Q: The target is a DUF3892 domain-containing protein from Pseudomonadota: MNVQVQTKTIQIRCIRKSDRQNPHERITHVGGIEDGGWCISQEVAIAHIESRAWRFWVSRAGFPSVWVVVAVSRSGNKYLKTEGDGESLNNLLSLPECPQT

The starting binder is a nanobody, numbered sequentially along its chain: EVQLVESGGGLVQPGGSLRLSCAASGFSLSDSMTSWVRQAPGKGLEWIGTIVDEEYINYNPSLKSLVTISRDNSKNTLYLQMNSLRAEDTATYYCAAKTGANLVYGGGGMDYWGQGTTVTVSS

The predicted pose of the binder on its target:
Amino acid sequence: MNVQVQTKTIQIRCIRKSDRQNPHERITHVGGIEDGGWCISQEVAIAHIESRAWRFWVSRAGFPSVWVVVAVSRSGNKYLKTEGDGESLNNLLSLPECPQT
Amino acid sequence: EVQLVESGGGLVQPGGSLRLSCAASGFSLSDSMTSWVRQAPGKGLEWIGTIVDEEYINYNPSLKSLVTISRDNSKNTLYLQMNSLRAEDTATYYCAAKTGANLVYGGGGMDYWGQGTTVTVSS
């Protein structure tokens, strides 16, 4: 059986944060503002990336768009970051809070 | 083998227009995020815009009214339309791609760059 699966490409435009100090633990949700807004847990986003069902990208004003990747902390916890972010996660952490829907 | 080849540069008078092309081989532009970037003589790189797919094109806000990015997936080619050119638009124009081949556990796309095409705006 030949099945072609097309990965959905999705922009992250907003996040929700925890009170934690460690940047690897501060993002709890990612979301967008299209079609009345959407917001999903980081864990759901990671699962979709790992299954290759979805890929995410971000953009900041005045900077090139970048892909979102799944990384693993020294403690073995999965988290989202962007390519080239290192450990500071500036591209994601600078996004505004997701609006309530 | 991945290649990006820019073309369409040259000498143009102020107020003129040019369309630059970037032909890709070895990968599909529809699977990549691709950008136009320019470098004026003696200056740093200036991002022009990035296309992720036909619905999502992000521009440098300072250039948005002057340029249009488009892509023809059947020809695997990226375009930059520039209008009302001025002397300050003189630069080498590059296309660049970030392939999203593997985004899991420190993977990700590679940055590929073309050799550039030179645009000179002079009367």

A: All structures and outcomes here are computed predictions, and none has been confirmed by experiment.

Q: What does T99->D do in the binder's CDR3?

A: It gives a predicted gain and becomes the running best. Threonine and aspartate both only graze target W67, but elsewhere target R55 gains a salt bridge with binder D31 and a hydrogen bond with the backbone of binder G100. The benefit may therefore be indirect, through how the loops settle around that arginine.

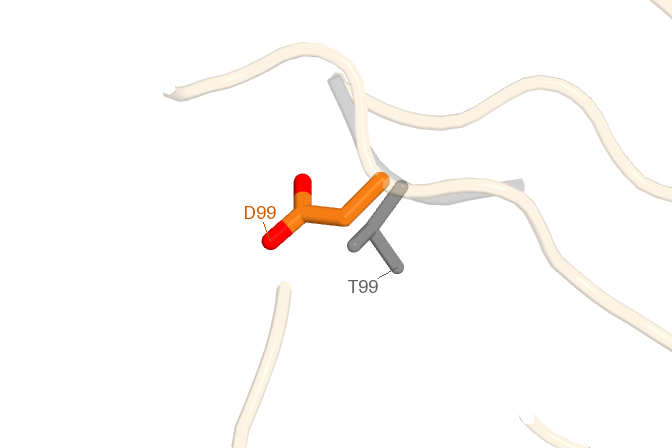
T99->D, with the old side chain gray and the new one orange; target residues, blue in close-ups, are too distant to be drawn here. These views use one predicted model apiece and draw its polar contacts as dashes; the discussion ignores those that don't recur across predictions.

Q: Keeping D99, what about M33->D in CDR1?

A: Predicted binding is far weaker. The methionine lies against target W57, S65, V66 and W67, whereas the aspartate design has no reliable placement. Burying a charge in this largely nonpolar patch is probably costly.

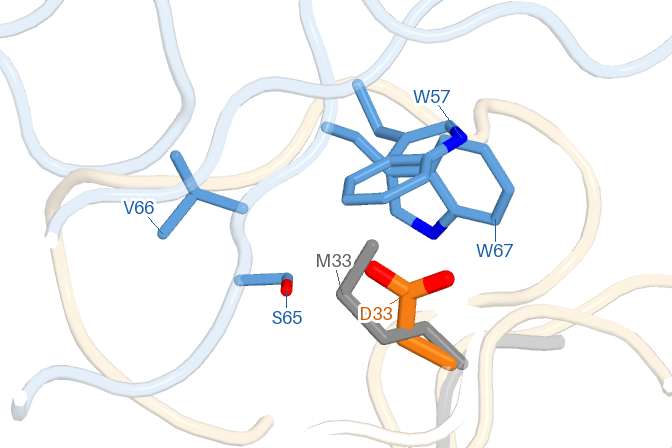
M33->D laid onto the earlier design's pose, with target W57, S65, V66 and W67.

Q: How does V52->H in CDR2 fare?

A: It scores far below the running best. Valine rests on target W57, and with histidine the binding arrangement becomes uncertain. A larger, more polar ring may fit poorly where a small hydrocarbon meets the tryptophan.

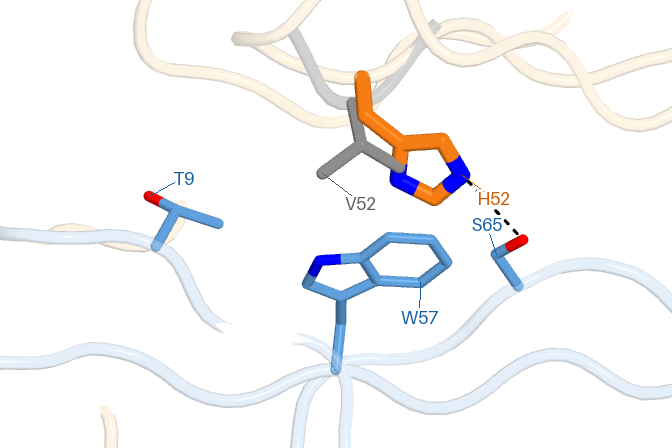
V52->H beside target T9, W57 and S65.

Q: And S32->Y in CDR1?

A: Predicted binding is about unchanged, so serine stays. Either side chain only brushes target W67. The backbone of binder D99 gains a hydrogen bond to that tryptophan, while binder D31 loses its salt bridge to target R55. The added ring seems to find little to grip.

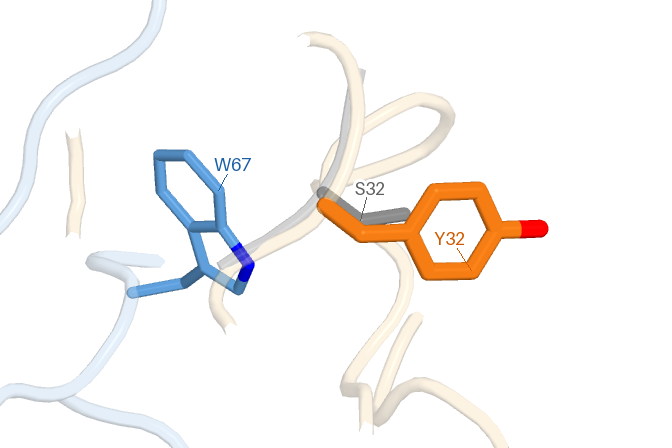
S32->Y beside target W67.

Q: What happens with L103->E in CDR3?

A: It brings a large predicted loss. Leucine sits against target R55, W67 and V69, and its backbone hydrogen-bonds to that of target V70. With glutamate, no dependable complex emerges. Despite the nearby arginine, this site appears to need a nonpolar side chain to cover the tryptophan and valine.

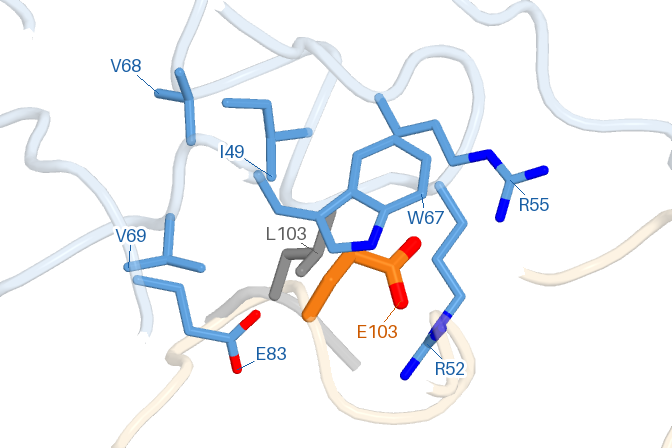
L103->E among target I49, R52, R55, W67, V68, V69 and E83.

Q: What does V52->L do in CDR2?

A: The design scores below the running best. Leucine keeps valine's contact with target W57 and also reaches target W67, so the contacts alone do not explain the loss. Taken with histidine, it suggests that this position suits a compact side chain.

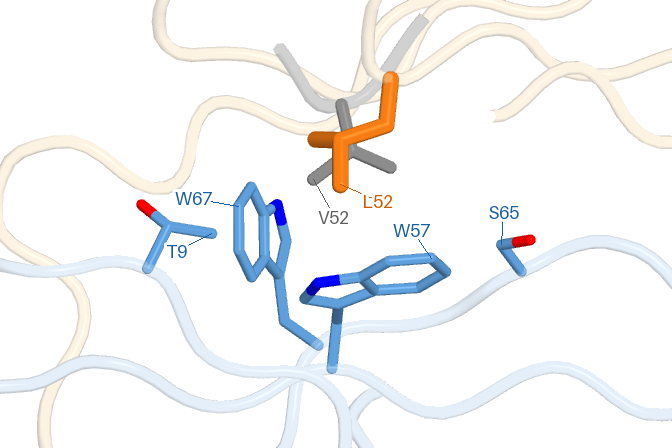
V52->L with target T9, W57, S65 and W67.

Q: How about V104->L in CDR3?

A: It scores about level, and valine is retained. Both residues lean on target I49 and E50, in a helix, and leucine extends to target V70 as well. There seems to be room for the extra carbon but no reward for it.

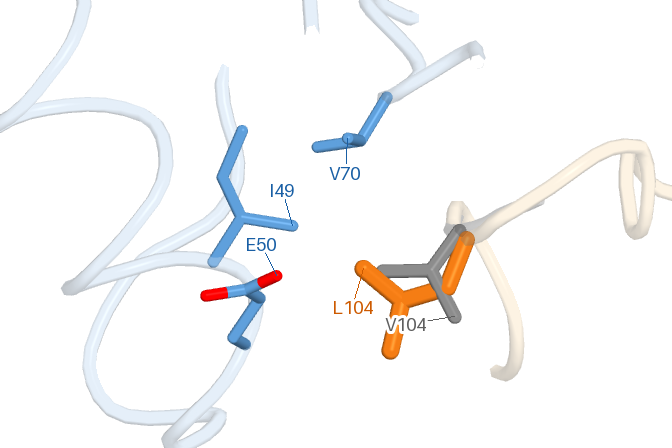
V104->L with target I49, E50 and V70.

Q: What comes of M33->S in CDR1?

A: The predicted loss is large. Methionine's contacts with target W57, S65, V66 and W67 give way to a complex that cannot be modelled with confidence. Serine is uncharged, so charge was probably not aspartate's only problem: both are short and polar, and would leave the nonpolar patch poorly covered.

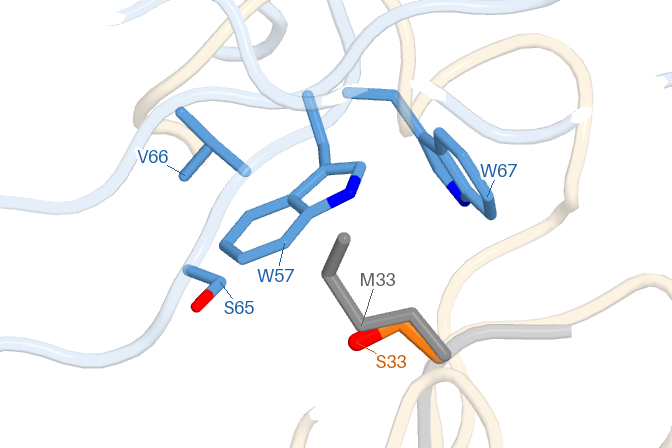
M33->S laid onto the earlier design's pose, with target W57, S65, V66 and W67.

Q: And Y56->F in CDR2?

A: It makes no real difference to predicted binding, and the running best stands. Phenylalanine meets target W57 as tyrosine does, suggesting that the hydroxyl contributes little.

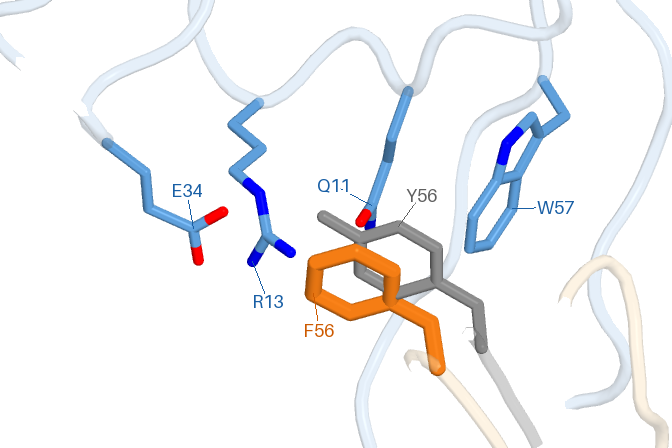
Y56->F near target Q11, R13, E34 and W57.

Q: What is the effect of S32->K in CDR1?

A: Predicted binding is weaker. Serine has only a glancing contact with target W67, yet the lysine design cannot be placed reliably. That contact does not account for the loss. Since bulky tyrosine is tolerated, the positive charge is a likelier cause than size alone.

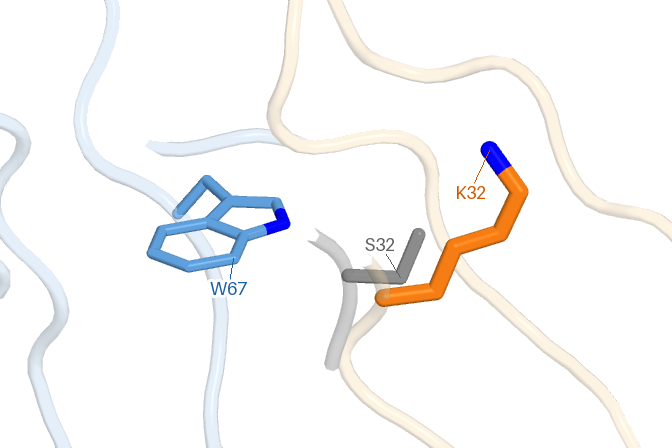
S32->K beside target W67.

Q: How does V104->P in CDR3 compare?

A: It scores below the running best. Proline preserves the contacts with target I49 and E50, and the model even adds a backbone hydrogen bond to target V70. The contacts leave the loss unexplained, though proline may constrain the loop in a way that valine and leucine do not.

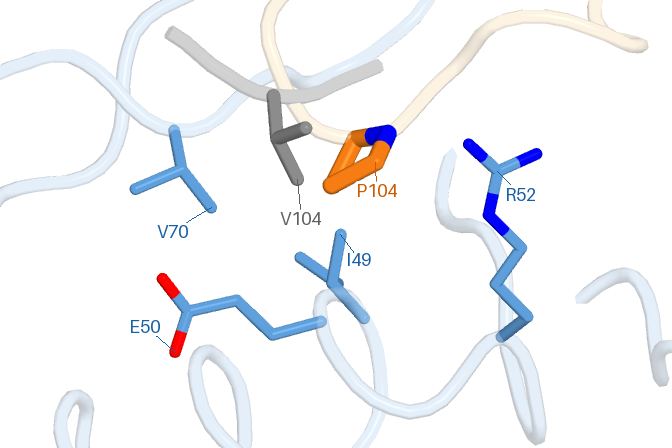
V104->P with target I49, E50, R52 and V70.

Q: What about M33->P + Y56->N, in CDR1 and CDR2?

A: Together they make predicted binding far weaker. In the running best, methionine covers target W57, S65, V66 and W67, and tyrosine also touches W57; the new design has no trustworthy pose. The earlier losses at binder position 33 make proline a suspect, but this pair does not separate the two substitutions.

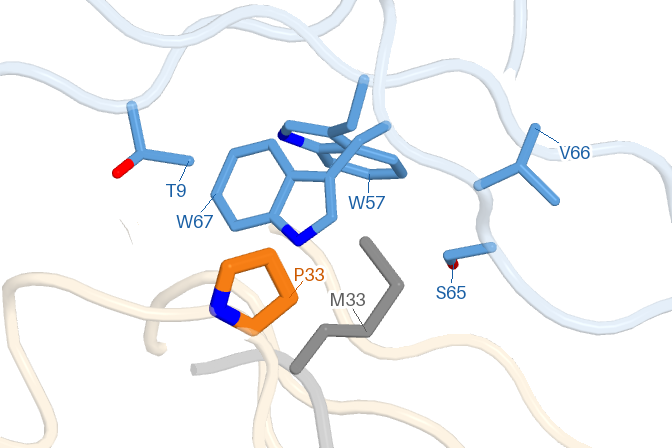
M33->P with target T9, W57, S65, V66 and W67.

Q: And M33->I in CDR1?

A: This design scores above the running best and replaces it, carrying I33 with D99. Isoleucine gives up methionine's contact with target W57 but keeps target S65, V66 and W67, and binder K98 now rests against target E83. Unlike aspartate or serine, isoleucine preserves hydrophobic bulk, and its branched, less flexible shape may fit this patch more readily than methionine's.

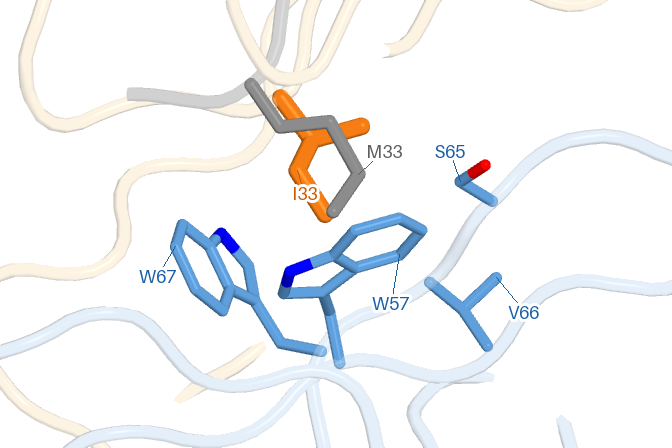
M33->I with target W57, S65, V66 and W67.

Q: On that background, what does Y56->N + G108->N do, in CDR2 and CDR3?

A: The pair yields a predicted gain, and both substitutions join the running best. Binder N56 still contacts target W57, as tyrosine did. Binder G108 skims target V69 and E83, while N108 skims only E83.

More changes occur elsewhere. Binder T50 gains contact with target P64, and binder N102 hydrogen-bonds to target R52. The backbone of target V70 gains a hydrogen bond with binder V104 and loses those with binder L103 and Y105, and L103 also leaves target R55. CDR3 may be settling into a better fit, but neither substitution can be credited alone.

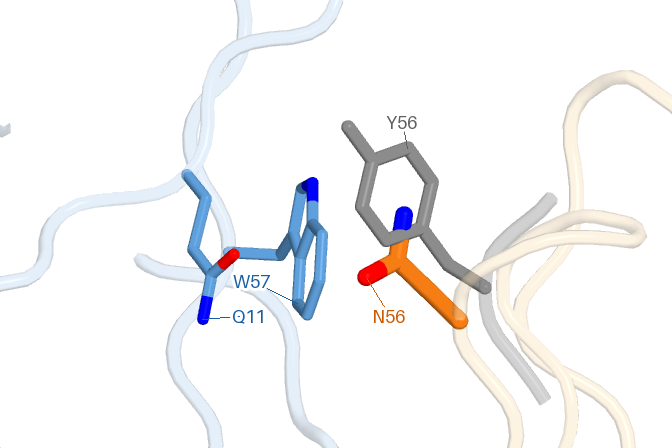
Y56->N with target Q11 and W57.

Q: How does N58->Y + L103->V fare, in CDR2 and CDR3?

A: It scores far below the running best. Binder N58 hydrogen-bonds to target S59, S65 and the backbone of F63, while binder L103 lies against target W67, V69 and E83. With both replaced, the binder's position is uncertain. Tyrosine may disrupt the polar network and valine may be too short for its patch; either or both could be responsible.

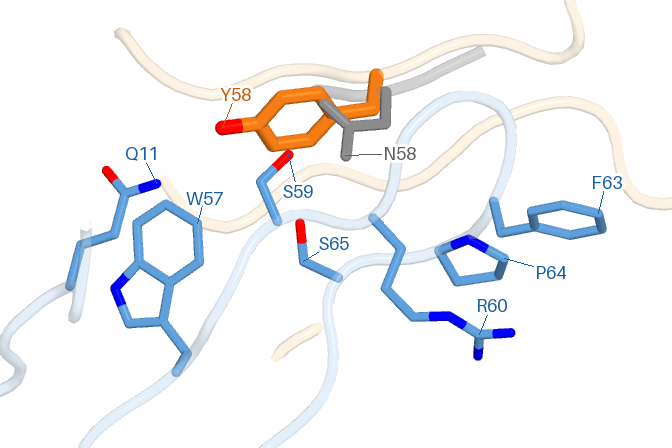
N58->Y among target Q11, W57, S59, R60, F63, P64 and S65.

Q: What about T50->Y + N56->L, both in CDR2?

A: The result is a large predicted loss. Binder T50 fits against target P64 and S65, and binder N56 against target W57, but the substituted design has no convincing pose. Tyrosine could crowd the target loop that the small threonine accommodates, although its effect cannot be separated from leucine's.

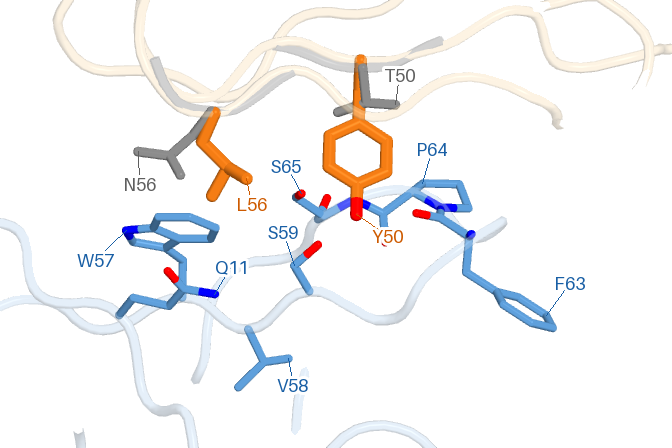
T50->Y + N56->L laid onto the earlier design's pose, with target Q11, W57, V58, S59, F63, P64 and S65.

Q: And N58->I in CDR2?

A: Predicted binding is far weaker. Isoleucine touches target W57, but its side chain cannot make asparagine's hydrogen bonds to target S59, S65 and the F63 backbone. Binder T50 also loses target P64 and S65, and binder P61 loses target G62. The asparagine seems to hold this target loop against the binder, a role that a hydrophobic contact does not fill.

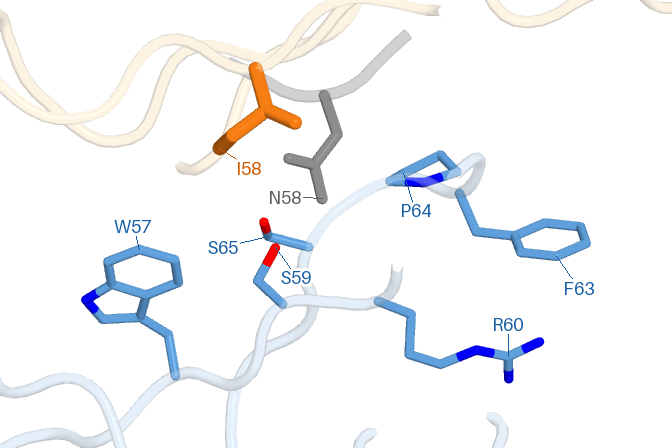
N58->I with target W57, S59, R60, F63, P64 and S65.

Q: Which design is best overall?

A: The one carrying M33->I + Y56->N + T99->D + G108->N, which scores far above the start: EVQLVESGGGLVQPGGSLRLSCAASGFSLSDSITSWVRQAPGKGLEWIGTIVDEENINYNPSLKSLVTISRDNSKNTLYLQMNSLRAEDTATYYCAAKDGANLVYGGNGMDYWGQGTTVTVSS

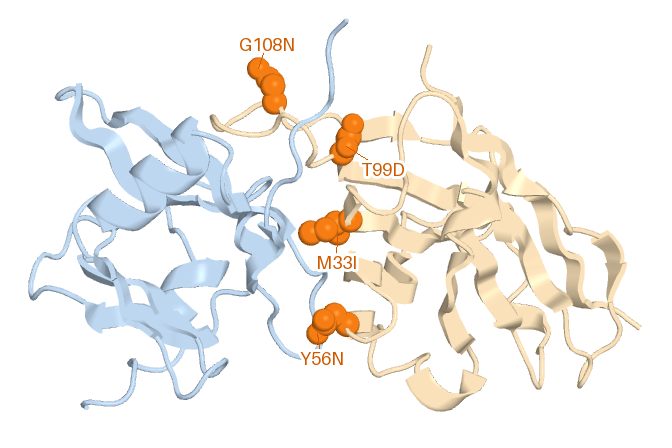
The whole final complex, with the target pale blue, the binder pale orange and the side chains that differ from the start as orange spheres.

Q: What does this target want from a binder?

A: The predictions favor well-sized hydrophobic side chains over its strands: isoleucine at binder position 33 against target V66 and W67, compact valine at 52 against target W57, and leucine at 103 against target W67 and V69. At the target loop from S59 to S65, they favor a hydrogen-bonding asparagine at binder position 58, with binder W47, T50 and P61 packed alongside.

In the best model, binder D31 forms a salt bridge with target R55, and the backbones of binder V104 and G106 pair with target V70. Valine and leucine serve about equally at binder position 104, against the target helix. Binder D99 is favored despite little direct contact, and N56 and N108 are supported only as a pair.

On the binder, the predictions argue against short polar residues at 33, larger ones at 52, glutamate at 103, lysine at 32, proline at 104, and trading the hydrogen bonds at 58 for nonpolar contact.